Interviewer: A leucine sits in the middle of a helical patch on our target, the ATP-dependent Clp protease adapter protein ClpS, and a 74-residue minibinder is modelled around it.

The target sequence is: MTEVSPSLSPKFAVLTRSGSGKTARPARAGDERDEPLRLPDRSSTALLERQEARTKPPPLYQVLLLNDDFTPMEFVVVVLQKFFMMDLEKATQVMLRVHREGRGVCGVYTRDIAATKVELVSSFARMHQHPLQCVMEEA

The starting binder is: DFEEFYRFLGEEEERELRAEMGNPIIRRLLRLFLRFMAKEAEPGPESEEELRRKRKFYRWFARFLRRLAERLRQ

Predicted structure:
């Protein structure tokens, strides 16, 4: 296990934990009052505020293939079709981009899905004895 | 135009690829490739080394298209 030398440890985080409470605090706690008649409109406001706080989208990551001089073009196309659900024309386009530009975007996913794609593609490439590299970076 | 592509191939390679050009998938992919190469083209004369790399790339793509055409005939 090679421990990466810390590129940037937050050595100054002497402070407290970041308790980033919810932003934007709608003050009113639940409204205890019974309002007999207008059922459908009443509850939406509180839900919207909670929904905003809980639905902040996670960051997305793009998954890329990197060019090398040894992986056959046919294998790159197979990888794009098998793991990224591309049809033949799209896979060919991305393969050409990888070859000429050095890298090509295969898809954009949440972090866990992107990481899984990288692992599956890398394992598949090594099983077939190709050096093809697959990486992810925040989109 | 596909004729520009054929200029980079040997005679047998050209004949073999032309035999596959009745397949619309193969024609679409070759068109896609040529548009890609035109977008990447730099103005000015190409050096001898650049032409050699271009020919190598064109020949590799021609082989890819022929293998693909064989699979599509399954």
């Amino acid at each position: 296990m090679t421990e990466v030398s810390p590129s940037l440890s937050p050595k100054f985080a002497v402070l407290t934990r970041s308790g980033s409470g919810k932003t934007a605090r709608p003050a009113r706690a639940g409204d205890e009052r019974d309002e007999p008649l207008r059922l459908p409109d009443r509850s939406s406001t509180a839900l919207l505020e909670r929904q905003e706080a809980r639905t902040k989208p996670p960051p997305l990551y793009q998954v890329l293939l990197l060019n090398d001089d040894f992986t056959p073009m046919e294998f790159v196309v197979v990888v794009l079709q098998k793991f990224f659900m591309m049809d033949l024309e799209k896979a060919t386009q991305v393969m050409l981009r990888v070859h000429r530009e050095g890298r090509g975007v295969c898809g954009v996913y949440t972090r866990d899905i992107a990481a899984t794609k990288v692992e599956l593609v890398s394992s598949f490439a090594r099983m077939h004895q190709h050096p093809l590299q697959c990486v992810m970076e925040e989109a | 135009d596909f004729e520009e592509f054929y200029r980079f191939l040997g005679e047998e390679e050209e004949r073999e690829l032309r035999a596959e050009m009745g397949n619309p998938i193969i024609r679409r992919l070759l068109r896609l490739f040529l548009r890609f190469m035109a977008k990447e083209a730099e103005p000015g004369p190409e050096s001898e080394e650049e032409l050699r790399r271009k020919r190598k790339f064109y020949r590799w793509f021609a082989r890819f298209l022929r293998r693909l055409a064989e699979r599509l005939r399954q």

How do they meet?

Designer: That leucine is the target's Leu96, surrounded by Phe33 and Phe36 from the binder's third helix and Phe57 and Phe61 from its fourth. Charged target residues, including Glu74, Glu89, Arg100 and Glu101, border the patch. All structures and binding changes here are computed, not measured. Mutations are in the binder, and each step is compared with the template, the best design so far.

Interviewer: Would you expect p.Phe61Leu/p.Phe64Asn to help this binder engage the target?

Designer: No, it should hinder engagement severely. In the template, Phe61 rests on the target's Thr92 and Leu96, and Phe64 covers its Met73, Glu74 and Val77. The variant has no reliable placement. A smaller side chain and a polar one probably cover this largely nonpolar surface poorly.

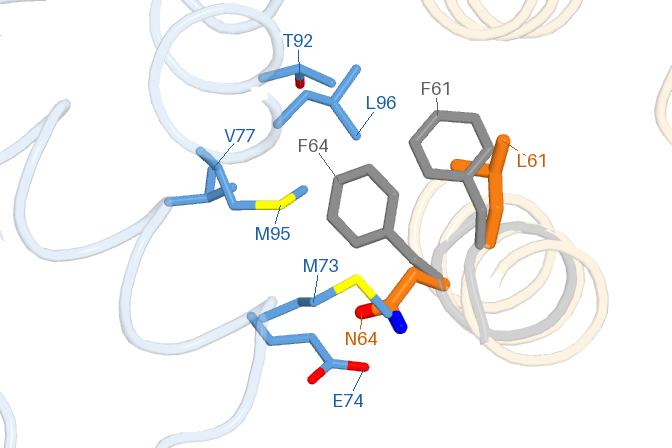
The p.Phe61Leu/p.Phe64Asn variant is laid onto the template's pose, with old side chains gray, new ones orange, and target residues, including Met73, Val77 and Leu96, blue. Throughout, dashed lines are the polar contacts of just the one model drawn; the description keeps to bonds found in a majority of the models.

Interviewer: If the template acquires p.Arg28Lys/p.Phe61Val, which direction would predicted binding move?

Designer: Sharply downward, most likely. The binder's Arg28 forms a salt bridge with the target's Glu89. Lysine keeps the charge with less reach, while valine is much shorter than the ring at 61. No convincing complex emerges, and either mutation could be responsible.

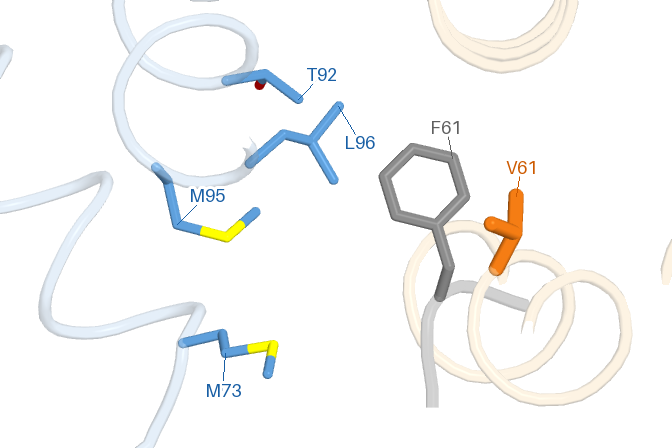
The p.Phe61Val mutation appears beside the target's Met73, Thr92, Met95 and Leu96.

Interviewer: Would swapping the template for the p.Phe57Gly variant improve our hit?

Designer: No, it is a predicted setback. Phe57 lies against the target's Leu96, His99 and Arg100, whereas glycine makes no lasting contact. The binder shifts and its Glu40 meets Arg100, which apparently cannot make up for the missing ring. Glycine may also loosen the helix.

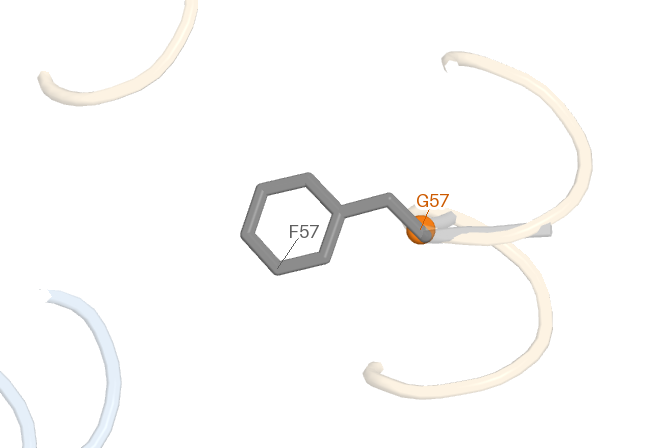
The site of p.Phe57Gly is shown with the old binder laid onto the new pose.

Interviewer: What does p.Phe36Trp/p.Arg67Tyr do to the modelled strength of the complex?

Designer: It is predicted to weaken it greatly, leaving the binder's position uncertain. In the template, Phe36 fits against the target's Leu96, Arg97 and Arg100, and Arg67 pairs with its Glu74. Tryptophan may be too bulky, and tyrosine cannot form that salt bridge.

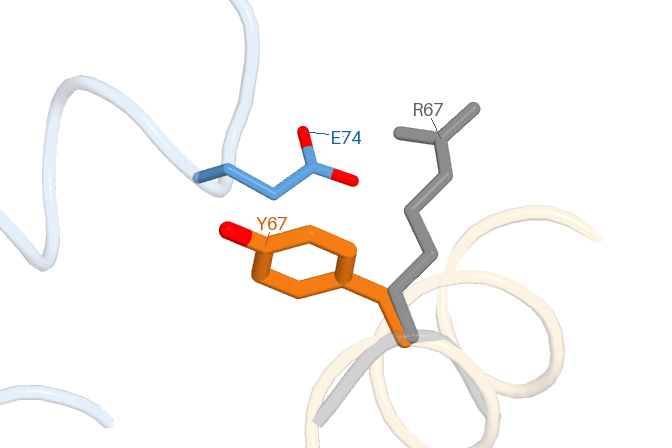
The p.Arg67Tyr mutation is overlaid on the template's pose near the target's Glu74.

Interviewer: If we make p.Leu32Lys/p.Met37Tyr, do we lose predicted affinity?

Designer: Yes, computed affinity falls steeply. The binder's Leu32 leans on the target's Gln93, while Met37 only grazes its Arg100. Added charge at one position or bulk at the other could disturb the fit, but there is no dependable pose to tell us which.

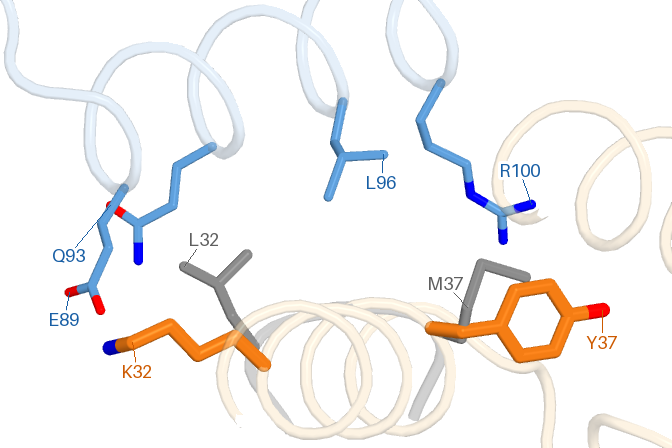
The p.Leu32Lys/p.Met37Tyr pair is drawn with the target's Glu89, Gln93, Leu96 and Arg100.

Interviewer: Would you expect p.Phe33Ala/p.Glu40Arg to help engagement?

Designer: No, it should hinder it. Alanine hardly reaches the target's Leu96, where Phe33 sits snugly. Arg40 replaces a like-charge encounter with the target's Glu101 by a salt bridge and touches its Arg100, but also approaches its positive Arg97. The binder's Phe57 loses contact with Arg100. The lost packing and new repulsion plausibly outweigh the bridge.

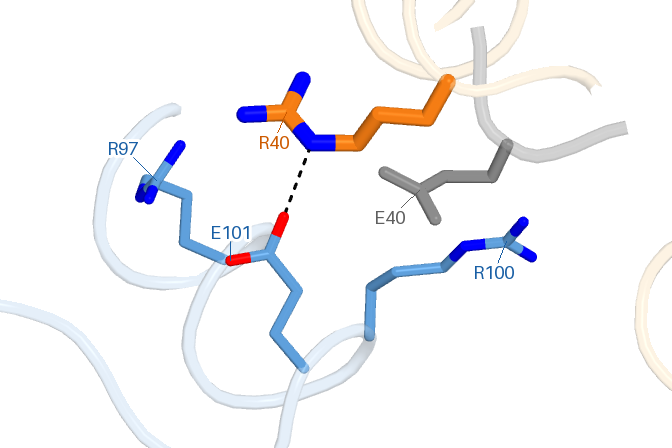
The p.Glu40Arg mutation is shown among the target's Arg97, Arg100 and Glu101.

Interviewer: Suppose the template acquires p.Leu32Gln/p.Met37Glu. Where would predicted binding move?

Designer: Far downward, most likely. Yet Gln32 hydrogen-bonds to the target's Gln93, and Glu37 turns a glancing contact with its Arg100 into a salt bridge. The binder's Phe57 trades Arg100 for the target's Met73. These contacts don't explain so large a drop, though losing leucine's nonpolar packing may contribute.

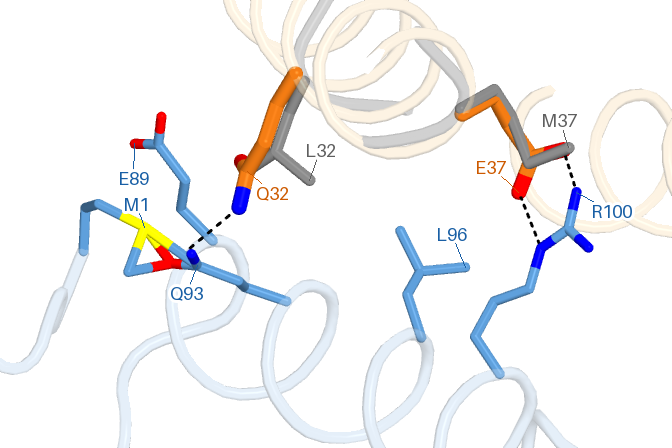
The p.Leu32Gln/p.Met37Glu pair appears with target residues including Glu89, Gln93 and Arg100.

Interviewer: Would switching to the p.Phe33Arg variant improve our hit?

Designer: No, the prediction is a major setback, with no trustworthy pose. This lone mutation puts a charge where a ring meets the target's Leu96. A leucine offers nothing to compensate for burying that charge, which suggests the position needs a nonpolar side chain.

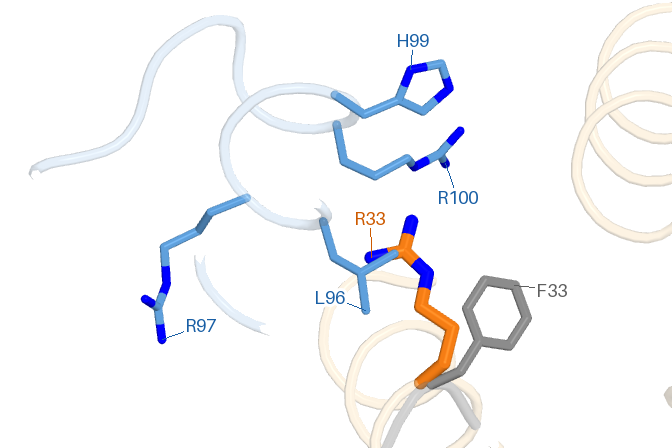
The p.Phe33Arg variant is laid onto the template's pose beside the target's Leu96, Arg97, His99 and Arg100.

Interviewer: What does p.Arg28Met/p.Leu32Phe do to the complex?

Designer: It is expected to weaken it substantially, and the binder cannot be placed with confidence. Methionine lacks the charge that pairs Arg28 with the target's Glu89, and phenylalanine may crowd its Gln93 where leucine fits. Their effects can't be separated here.

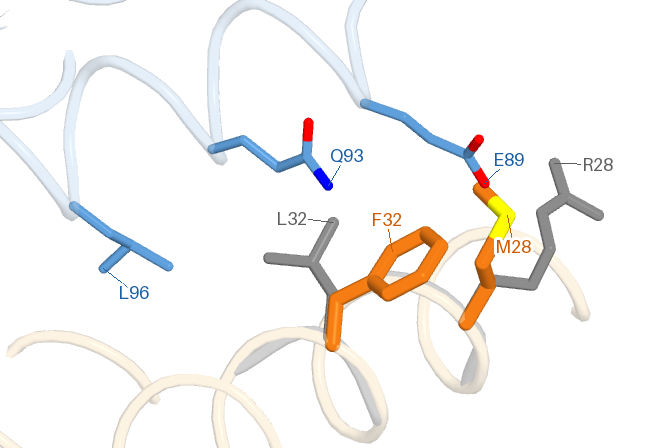
The p.Arg28Met/p.Leu32Phe pair is overlaid on the template's pose near the target's Glu89, Gln93 and Leu96.

Interviewer: If we make p.Leu29Asn/p.Leu32His, do we lose modelled affinity?

Designer: Yes, predicted affinity falls a long way. The binder's Leu29 nestles against the target's Leu88, Glu89 and Thr92, next to where Leu32 meets its Gln93. No clear arrangement emerges, perhaps because two more polar residues strip this end of the helix of its hydrophobic face.

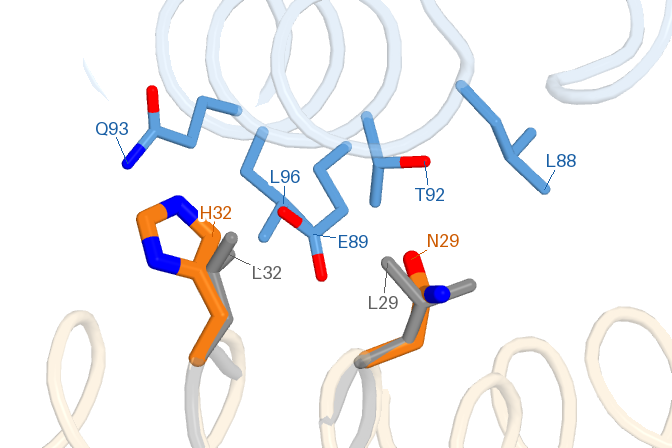
The p.Leu29Asn/p.Leu32His pair is placed on the template's pose by target residues including Leu88, Thr92 and Gln93.

Interviewer: Would you expect p.Met37Glu/p.Glu40Met to help the binder engage?

Designer: Yes, it should help, and this becomes the template. Glu37 forms a salt bridge with the target's Arg100, which Met37 only brushes. Met40 lies along that arginine and removes a negative charge from beside the target's Glu101. Both changes look suitable, though neither is tested alone. Glu37's presence here also casts suspicion on Gln32 in their earlier pairing.

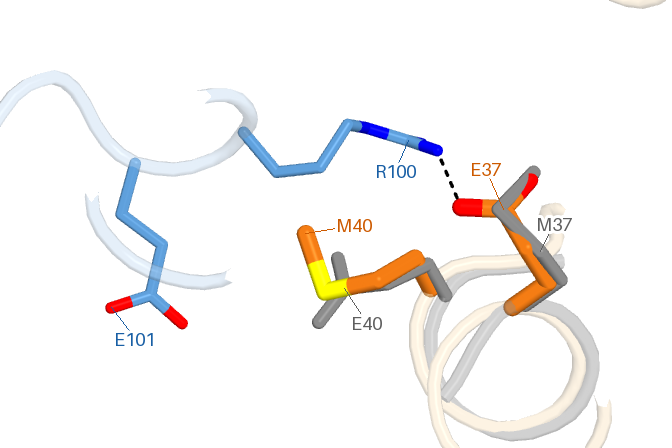
The p.Met37Glu/p.Glu40Met pair is shown by the target's Arg100 and Glu101, with the old binder laid onto the new pose.

Interviewer: If this template acquires p.Phe8Tyr/p.Met40Tyr, which way would predicted binding go?

Designer: Upward, most likely, and both mutations carry forward. Tyr40 keeps methionine's contact with the target's Arg100 and also reaches its Glu101, adding packing and a hydrogen bond, although the binder's Phe57 loses touch with Arg100. Position 8, in the binder's first helix, has no persistent target contact before or after, so Tyr40 is the likelier contributor, but that is an inference.

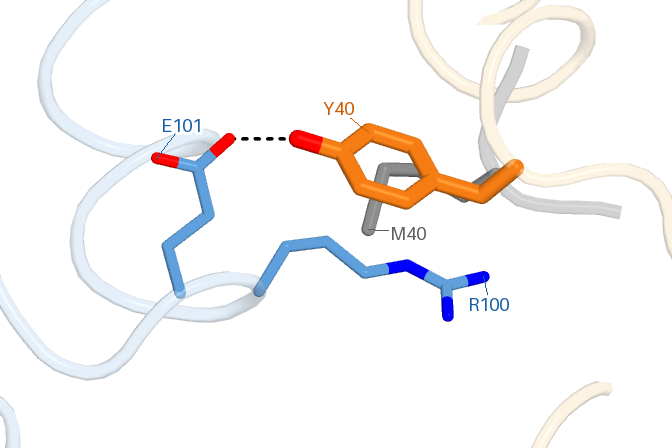
The p.Met40Tyr mutation appears beside the target's Arg100 and Glu101.

Interviewer: Would swapping the template for p.Leu29Asp/p.Tyr40Met improve our hit?

Designer: No, it is a large predicted setback, without a settled pose. Methionine gives up the hydrogen bond to the target's Glu101, but the previous template accommodates it. I therefore suspect Asp29, which replaces nonpolar packing on the target's Leu88 with a negative charge near its Glu89.

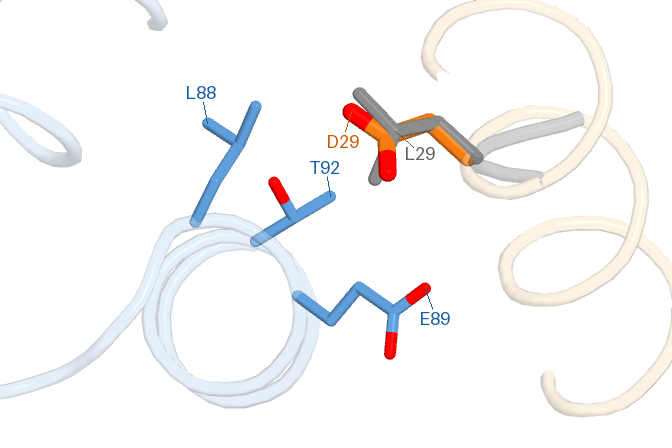
The p.Leu29Asp mutation is overlaid on the template's pose with the target's Leu88, Glu89 and Thr92.

Interviewer: What does p.Phe33Asp/p.Phe64Asp do to the computed strength of the complex?

Designer: It weakens it drastically in the model, which finds no credible placement. The rings covering the target's Leu96, Met73 and Val77 become short, charged groups that are probably costly to bury. Asp64 could also repel the target's Glu74.

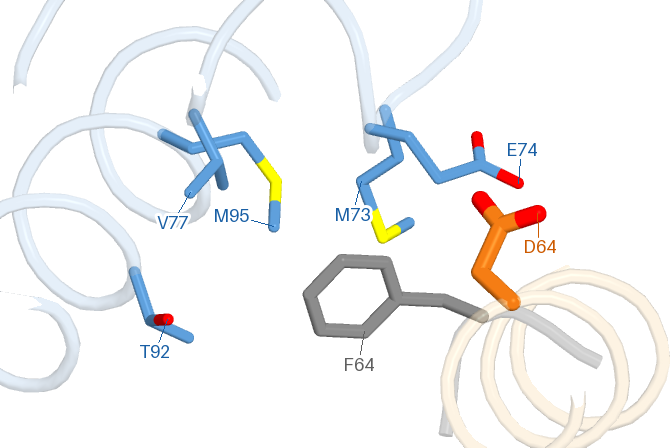
The p.Phe64Asp mutation is placed on the template's pose near target residues including Met73, Glu74 and Val77.

Interviewer: If we make p.Phe61Leu/p.Arg67Lys, do we lose predicted affinity?

Designer: Yes, it is expected to fall heavily, and the pose is unresolved. In this template, Phe61 spans the target's Met73, Thr92 and Leu96, and Arg67 bridges to its Glu74. Both replacements keep the general chemistry, so shape or reach seems to matter at one position or both.

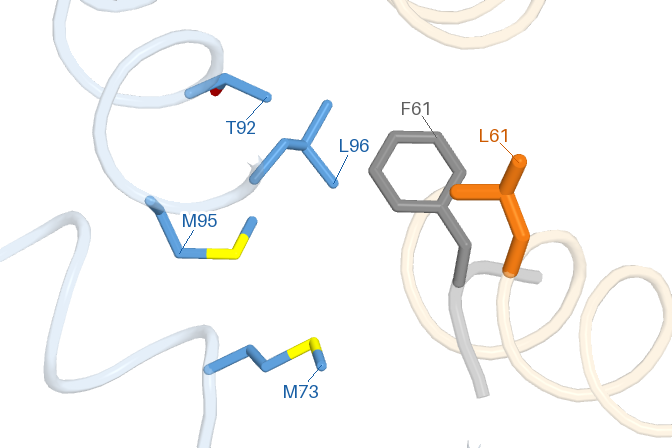
The p.Phe61Leu mutation is drawn with the target's Met73, Thr92, Met95 and Leu96.

Interviewer: Would you expect p.Trp60Ala to help engagement?

Designer: Yes, it should help, and it is kept. Trp60 touches the target's Met73 and His99, while alanine retains only Met73. However, the binder's Phe57 regains the target's Arg100, and Phe61 now reaches its Met95. Removing the bulky ring may let these neighbours settle closer.

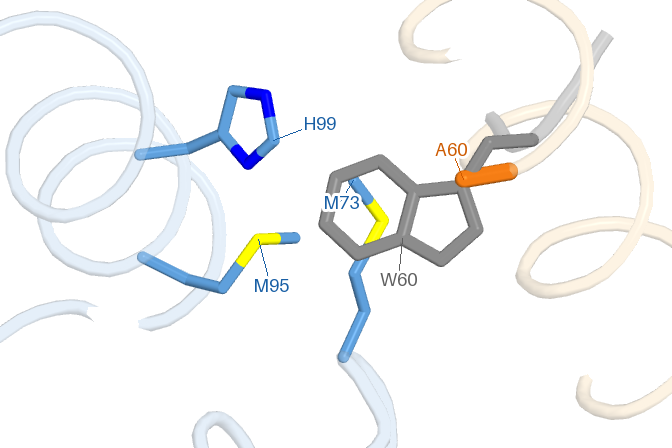
The p.Trp60Ala mutation is shown beside the target's Met73, Met95 and His99.

Interviewer: Which design ranks highest overall?

Designer: The one carrying p.Phe8Tyr/p.Met37Glu/p.Glu40Tyr/p.Trp60Ala. It is predicted to bind far better than the start, and its interface is modelled with confidence.

Its sequence is: DFEEFYRYLGEEEERELRAEMGNPIIRRLLRLFLRFEAKYAEPGPESEEELRRKRKFYRAFARFLRRLAERLRQ

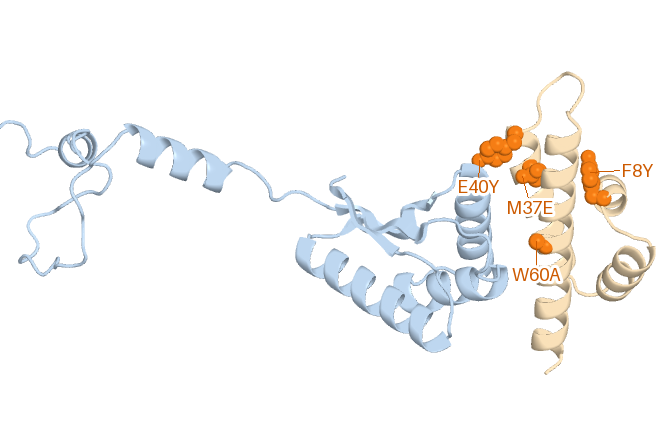
The whole final complex shows the target in pale blue and the binder in pale orange, with side chains that differ from the start as orange spheres.

Interviewer: So what does this target want from a binder?

Designer: The predictions favor a nonpolar core, with the binder's Phe33, Phe36, Phe57 and Phe61 around the target's Leu96, and Phe64 over its Met73 and Val77. The binder's Leu29 and Leu32 extend that surface toward the target's Leu88 and Gln93. Single mutations support Phe33 and Phe57 directly, while the case for the others rests on paired changes.

At the rim, they favor complementary partners: the binder's Arg28 for the target's Glu89, Glu37 for its Arg100, and Tyr40 lying on that arginine while hydrogen-bonding to its Glu101. The target's Glu74 also pairs with a binder arginine, Arg67 at the start and Arg71 in the final design.

They argue against putting charged or polar groups into the core, shrinking its phenylalanines, or assuming that an extra hydrogen bond repays lost packing. Bulk is not favored everywhere, though: at binder position 60, the predictions prefer a small alanine to tryptophan.